# Reshaping a minibinder against a Sorangium DUF7716 domain

A phenylalanine in a loop near the target's C-terminus offered a broad, oily ring beside a helix rich in charged residues. The target was a DUF7716 domain-containing protein from Sorangium, and its partner was a helical minibinder of 91 residues. Nothing here was measured: the structures were computed, and each change in binding reflects a model's assessment of the variant's interface.

Target sequence: MGTPLLKEVLQNWQKYEPDDDIYVPSGTIVTLDTPVTILPFDRHRPRRFEDLEYILSFEQVRDAIVGLEAQLRRETSAEERLAAVLHYARYDAFIDPQHVSVGRLRE

Starting binder: MSDEERDLEDLSPEEREERRIFRRELNRRFREFRADLRRAGVTGVDLETLIRIFQDFADEVAQELYPDYEPRFTPRQIRQYAALVRRELNR

Modelled complex:
Amino acid sequence: MGTPLLKEVLQNWQKYEPDDDIYVPSGTIVTLDTPVTILPFDRHRPRRFEDLEYILSFEQVRDAIVGLEAQLRRETSAEERLAAVLHYARYDAFIDPQHVSVGRLRE
Amino acid sequence: MSDEERDLEDLSPEEREERRIFRRELNRRFREFRADLRRAGVTGVDLETLIRIFQDFADEVAQELYPDYEPRFTPRQIRQYAALVRRELNR
């Protein structure tokens, strides 16, 4: 109960602090059911520590989701948000709306 | 040559850490900039001005944190972020 799933975080991203960082268990495939650890930013905390790995800050989560929704002109599902967030984490750029609209994304 | 995204997985681990910290600081500068404009009652900034401001902030942050680091943003990445900032300023 004290460790939210990524789905819950993506559905409720507005309630989190922009400066907070999102960590996931290292070496796992990230899905909506991945448990996440949310920590305040600390410039001395590395990307990987204690079997966790950084994916994005909440400000970056906001950027990815808001950027996608502006292009689609609609709200997005948790699955679409996951695709947008993972793309942003990998490329530092907004996901192409056509890739999100191709049904089930598996990356 | 290309304005397409580059895969951040191509960066070394050290470069990825530098980029993470760099992006955090750049975002903080933009949060402060937006807050300052809101307090001043400024209701709009054109896209080209925001693109220039992005480049200026990126240079300043690189100089402060990583003098040898060259921020590598494509025109598309800069324009996407500038458009997001503009939308937030206009609400």

The binder met the target through its N-terminal loop and its first and third helices. Each trial made one or more substitutions in the working design, the best binder up to that point, and was compared with it.

## Trial 1: E17D and I21V

Both substitutions shortened side chains in the binder's first helix. Glu17 had rested against target Arg47 and hydrogen-bonded to its backbone, while Ile21 had touched target Phe41 and Arg43. All told, the variant was predicted to bind more strongly, and it became the working design.

Asp17 and Val21 kept those contacts, and Asp17 also touched target Pro46. Binder Arg20 no longer lay close to the like charge of target Arg47. Reduced repulsion may have helped, though neither substitution could be credited alone.

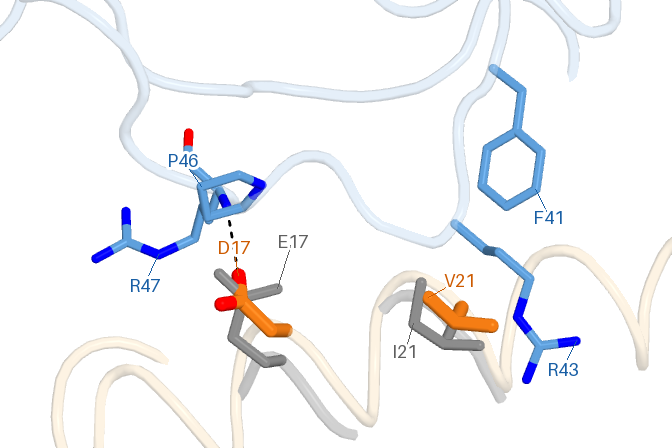
E17D and I21V are shown near target Phe41, Arg43, Pro46 and Arg47, with old side chains gray, new ones orange and target residues blue. Throughout, dashed lines are the polar contacts of just the one model drawn; some don't hold up in repeat predictions, and the text doesn't count them.

## Trial 2: R76L and E88Q

In the binder's third helix, Arg76 had made no lasting target contact, and Glu88 had formed a salt bridge with target Arg62. As a variant of the working design, this pair was a weaker predicted binder and was dropped.

Leu76 stayed clear of the target, and Gln88 hydrogen-bonded to target Asp63. Trading a charge pair for a neutral hydrogen bond may have been costly, but R76L could also have contributed.

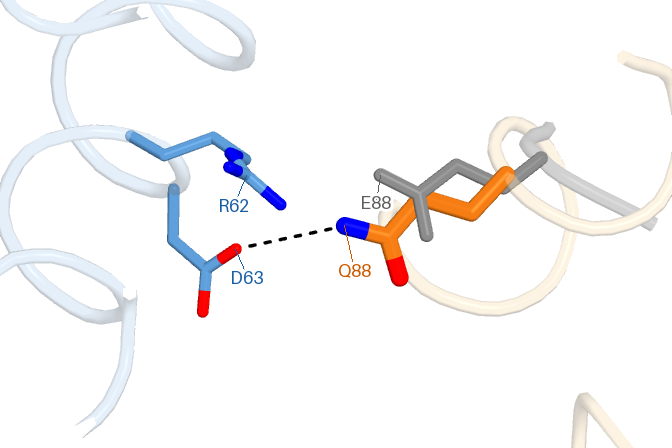
E88Q is shown beside target Arg62 and Asp63.

## Trial 3: L8Y

Leu8, in the binder's N-terminal loop, had nestled against target Arg90 and Tyr91, with a backbone-to-backbone hydrogen bond to Arg90. When L8Y was introduced, the modelled complex was much weaker.

Tyr8 touched the same residues but lost the backbone bond. The salt bridge to target Arg90 also passed from binder Asp7 to Glu9, suggesting that the larger ring displaced the loop.

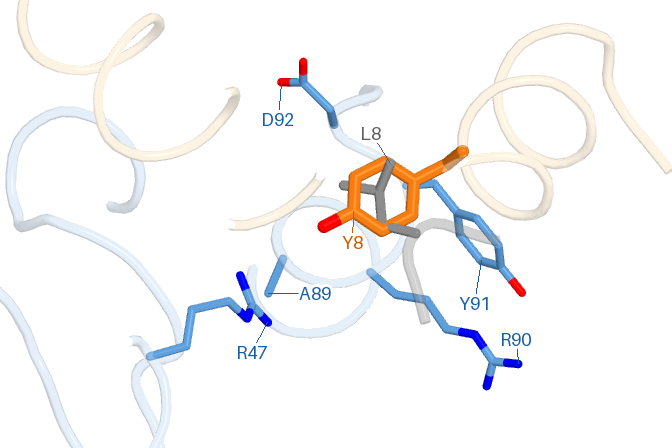
L8Y is shown with target Arg47, Ala89, Arg90, Tyr91 and Asp92.

## Trial 4: E5G and F73V

Binder Glu5 had leaned on target Ala93, while binder Phe73 had only grazed target Asp92. The prediction for the pair was a far worse binder.

Gly5 merely brushed target Tyr91, Val73 made no regular contact, and binder Val21 lost its packing. Glycine may have loosened the loop, or removing the aromatic ring may have unsettled the binder's fold.

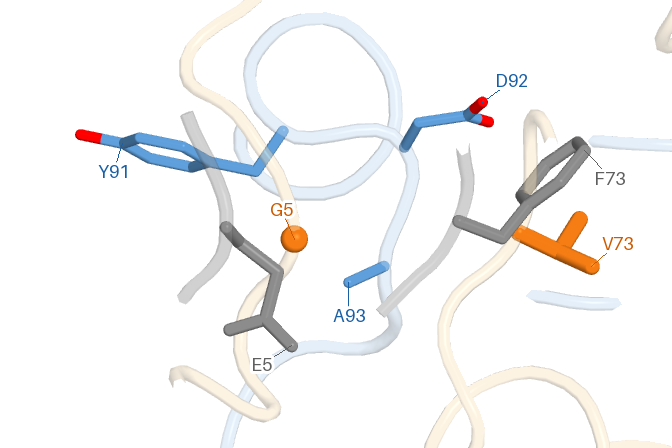
E5G and F73V are shown near target Tyr91, Asp92 and Ala93.

## Trial 5: R24Y

Arg24, in the binder's first helix, had lain against target Asp19 and Phe41, forming a salt bridge with Asp19. Overall, the R24Y variant was expected to bind much more weakly.

The binder adopted a different pose, with Tyr24 hydrogen-bonding to target Tyr23 and the Arg45 backbone and touching Pro46, Arg47 and Tyr54. The bulky ring probably suited the original site poorly, and its new contacts did not compensate.

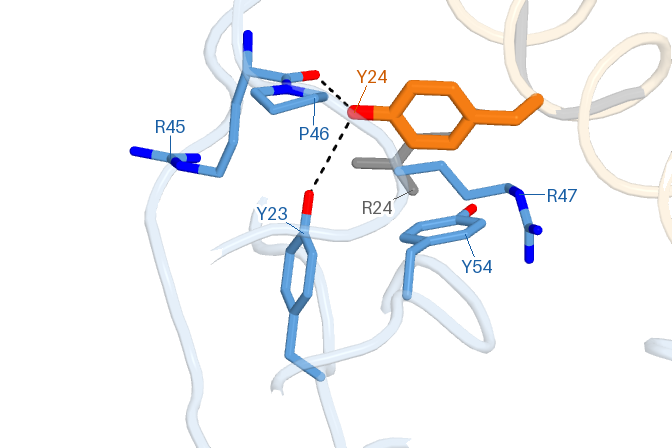
R24Y is shown with target Tyr23, Arg45, Pro46, Arg47 and Tyr54, with the old binder laid onto the new pose.

## Trial 6: L65E

Leu65, in the binder's second helix, had just brushed target Arg43. Compared with the working design, L65E was a far weaker binder in the model.

Glu65 formed no salt bridge with that arginine, and binder Arg24 lost its bridge to target Asp19. The charge may have disturbed packing within the binder, although the contacts left the cause uncertain.

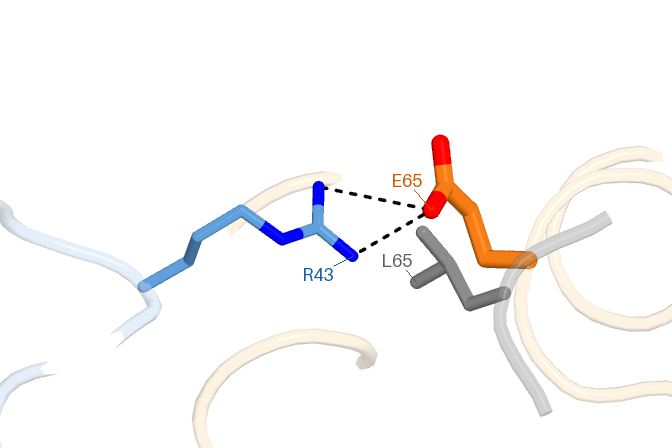
L65E is shown beside target Arg43.

## Trial 7: L84I and E88I

In the binder's third helix, Leu84 had sat against target Asp63, Val66 and Phe94, and Glu88 had paired with target Arg62. With both isoleucines introduced, the predicted complex was much weaker.

No reliable binding arrangement emerged. Isoleucine cannot form a salt bridge, and its branch near the backbone suits helices less well than leucine's shape, so either substitution might have been responsible.

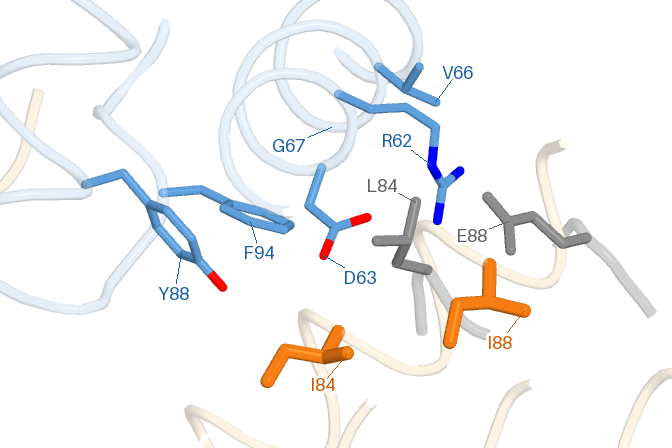
L84I and E88I, laid onto the earlier design's pose, are shown near target Arg62, Asp63, Val66 and Phe94.

## Trial 8: L84A

This substitution trimmed binder Leu84, which had touched target Asp63, Val66 and Phe94, to a methyl group. The computed result was a far worse binder.

Ala84 hardly reached target Phe94 and lost the other contacts. This partly hydrophobic patch apparently needed a side chain large enough to cover it.

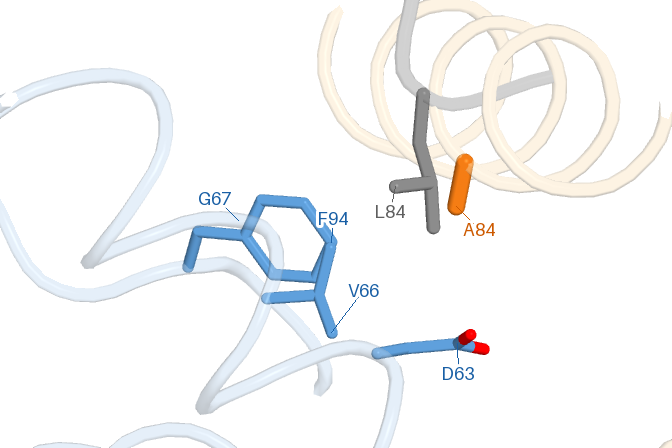
L84A is shown facing target Asp63, Val66, Gly67 and Phe94.

## Trial 9: R76M

Binder Arg76, which had no persistent partner on the target, became methionine. All told, the R76M variant was predicted to bind much more weakly.

Met76 also stayed off the target. Elsewhere, binder Val21 lost its packing and binder Arg23 lost a hydrogen bond to target Tyr88. Local contacts did not explain the result, which cautioned against blaming E88Q alone in trial 2.

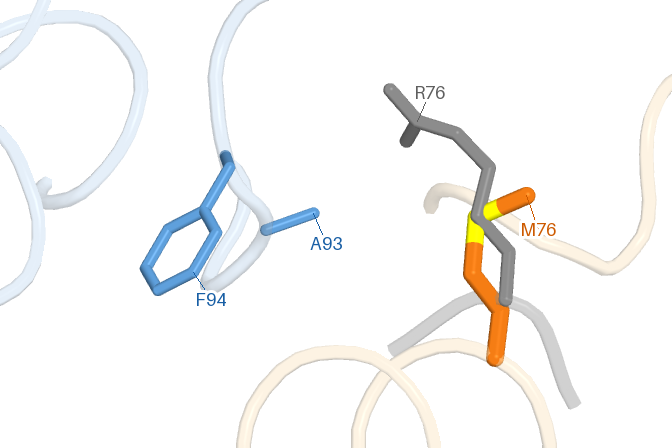
R76M is shown near target Ala93 and Phe94.

## Trial 10: R24H

Histidine replaced binder Arg24, which had touched target Phe41 and formed a salt bridge with target Asp19. As a variant of the working design, R24H was a stronger predicted binder and was carried forward.

His24 packed against target Asp19, Asp21 and Phe41 and hydrogen-bonded to Asp21. Binder Arg20 now also touched Phe41, and binder Arg31 reached target Pro18. A compact polar ring seemed to fit this acidic, aromatic site better than either arginine or tyrosine.

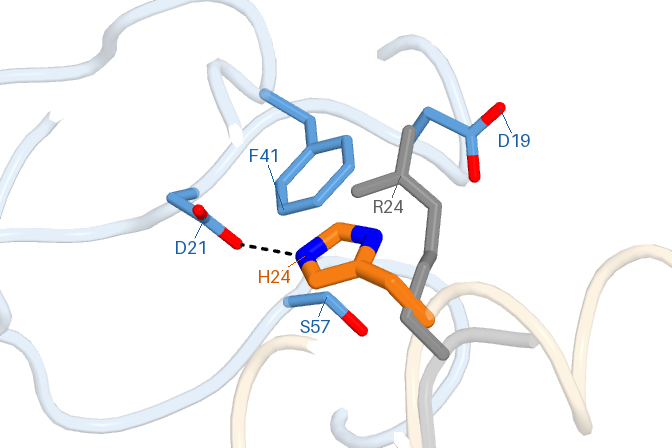
R24H is shown among target Asp19, Asp21, Phe41 and Ser57.

## Trial 11: D7T

Binder Asp7 had rested on target Arg90 and Tyr91, forming a salt bridge with Arg90. When D7T was introduced, the predicted complex was about as tight as before, so the working design kept Asp7.

Thr7 made no sustained contact, and binder Leu8 lost its backbone bond to target Arg90. New packing by binder Glu5 on target Tyr91 and Leu8 on target Asp92 may have compensated. Losing that backbone bond was therefore unlikely to explain trial 3 by itself.

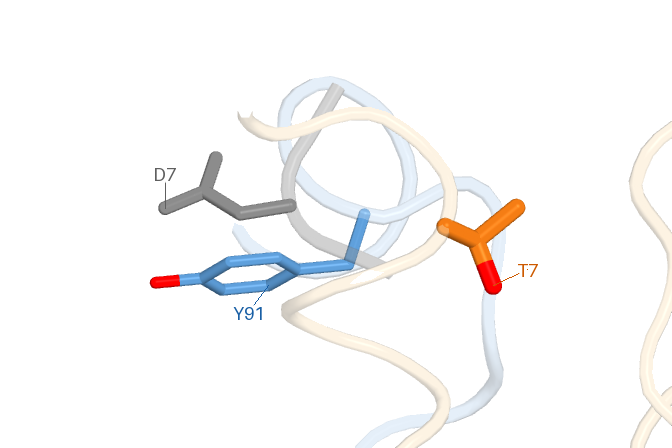
D7T is shown near target Tyr91, with the old binder laid onto the new pose.

## Trial 12: D17E and Y81R

Binder Asp17 had hydrogen-bonded to the backbone of target Arg47. Binder Tyr81 had touched target Asp63 and Tyr88 and hydrogen-bonded to Tyr88 and Asp92. The forecast for the pair was a far worse binder.

The model found no convincing placement. Since the starting design had accommodated Glu17, losing the tyrosine's ring and hydroxyl was the likelier cause, though this was not tested separately.

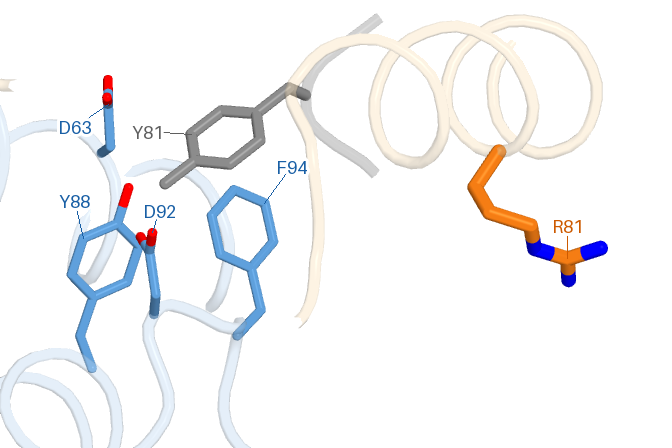
Y81R, laid onto the earlier design's pose, is shown with target Asp63, Tyr88, Asp92 and Phe94.

## Trial 13: V21F and R23H

Binder Val21 had touched target Phe41 and Arg43, while binder Arg23 had formed a salt bridge with target Asp92 and a hydrogen bond with Tyr88. Taken together, the substitutions were predicted to weaken binding.

Phe21 kept the same partners. His23 touched target Gln60 and hydrogen-bonded to Asp92, but lacked the salt bridge and the Tyr88 bond. Binder Arg20 also lost its contacts with target Phe41 and Asp42. Poorer charge pairing or crowding by Phe21 could have accounted for the decline.

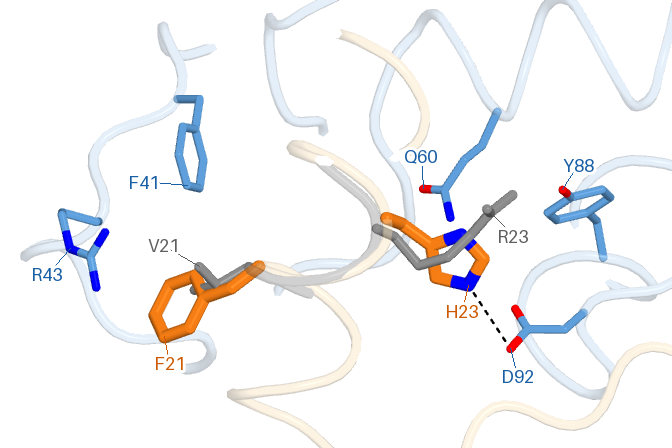
R23H and V21F are shown with target Phe41, Arg43, Gln60, Tyr88 and Asp92.

## Trial 14: V21I and H24L

Binder Val21 had lain against target Phe41 and Arg43, and binder His24 had touched target Asp19 and Phe41 while hydrogen-bonding to Asp21. Relative to the working design, the variant was a much weaker binder in the prediction.

Ile21 kept valine's contacts, but Leu24 lost Asp21, and binder Arg20 again lost target Phe41 and Asp42. Leucine offered the aspartates no polar partner, a plausible cause, although V21I may have shared the cost.

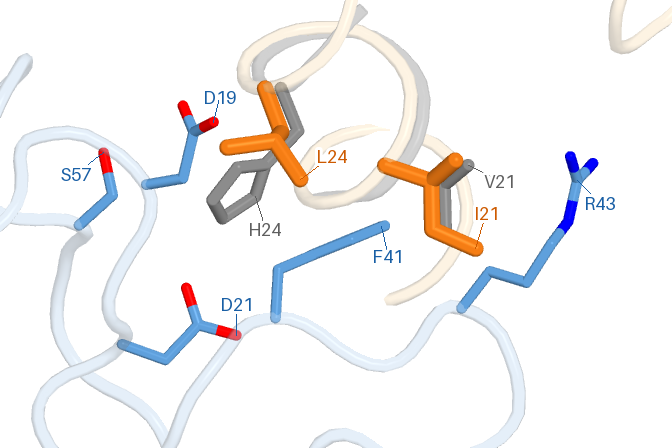
H24L and V21I are shown near target Asp19, Asp21, Phe41 and Arg43.

## Trial 15: A35Q and L84F

Binder Ala35 had made no regular target contact, whereas binder Leu84 had covered target Asp63, Val66 and Phe94. When both substitutions were introduced, the modelled complex was tighter, and this variant became the working design.

Gln35 remained clear of the target. Phe84 kept leucine's partners and added target Gly67, whose lack of a side chain probably left room for the ring. Fuller coverage was consistent with the alanine result, though a contribution from Gln35 could not be excluded.

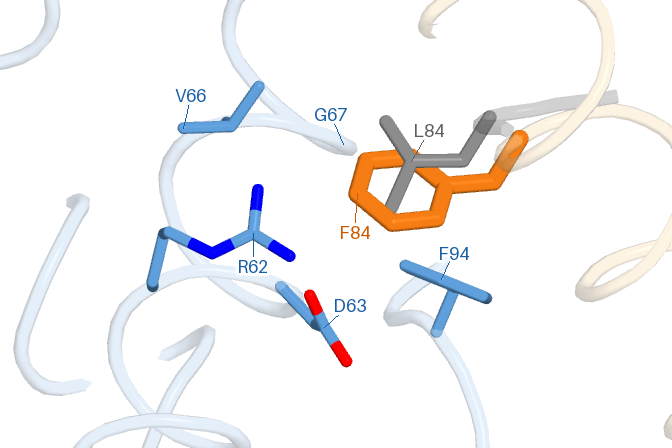
L84F is shown against target Arg62, Asp63, Val66, Gly67 and Phe94.

## Trial 16: R19Y and N90D

Binder Arg19 had formed a salt bridge with target Asp92, and binder Asn90 had no consistent target partner. The computed outcome was a worse binder.

Tyr19 touched and hydrogen-bonded to target Asp92, while binder Asp90 stayed off the interface. The neutral tyrosine may have been an inadequate replacement for the charge pair, but its effect was not isolated.

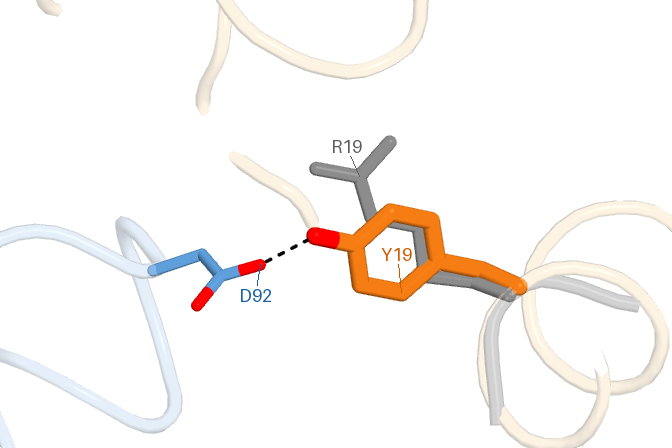
R19Y is shown beside target Asp92.

## Trial 17: R19Y and N27D

Here binder Arg19, the salt-bridge partner of target Asp92, changed together with binder Asn27, which had touched target Glu59. All told, the variant was predicted to bind much more weakly.

No dependable pose was found. Because Tyr19 had still allowed one in trial 16, repulsion between binder Asp27 and target Glu59 probably added to the damage.

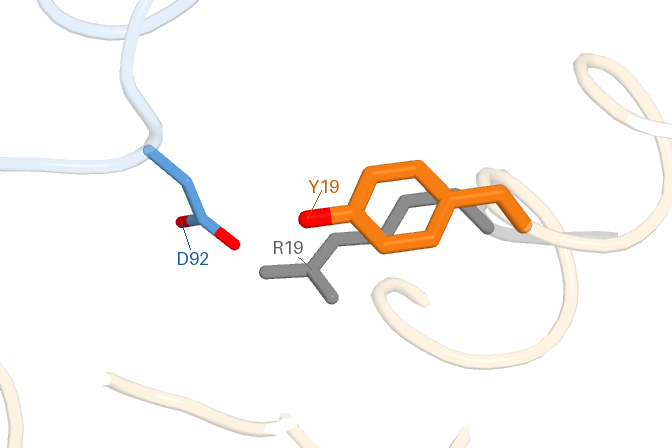
R19Y is shown near target Asp92, with the variant laid onto the earlier design's pose.

## The final design

The best design came from trial 15 and carried E17D, I21V, R24H, A35Q and L84F. Its interface was modelled with confidence, and its predicted binding was far stronger than that of the starting design.

Final binder: MSDEERDLEDLSPEERDERRVFRHELNRRFREFRQDLRRAGVTGVDLETLIRIFQDFADEVAQELYPDYEPRFTPRQIRQYAAFVRRELNR

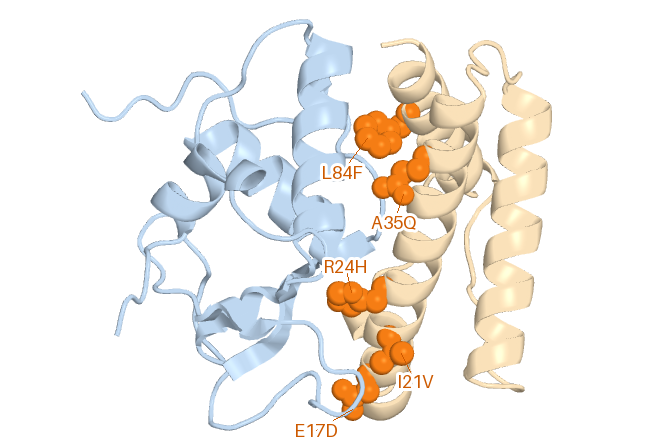
The whole final complex is shown with the target pale blue, the binder pale orange and the side chains that differ from the start as orange spheres.

## What this target wanted

The predictions favored a large hydrophobic side chain, especially phenylalanine, at binder position 84, covering target Val66, Gly67 and Phe94. At binder position 24 they favored histidine, packing on target Phe41 while hydrogen-bonding to Asp21. On evidence from paired substitutions, they preferred the short Asp17 and Val21 against the target loop from Phe41 to Arg47, and retained Tyr81.

Charge pairing surrounded these positions. Binder Arg19 and Arg23 met target Asp92, Arg20 met target Asp21, Arg31 and Arg34 met target Glu59, and Glu88 met target Arg62. In the binder's loop, leucine was preferred to tyrosine at position 8, while Asp7 was replaceable.

The predictions argued against alanine at binder position 84, tyrosine or probably leucine at 24, and probably an acid at 27, facing target Glu59. They also favored keeping binder Leu65 and Arg76, where substitutions were costly despite little or no contact with the target.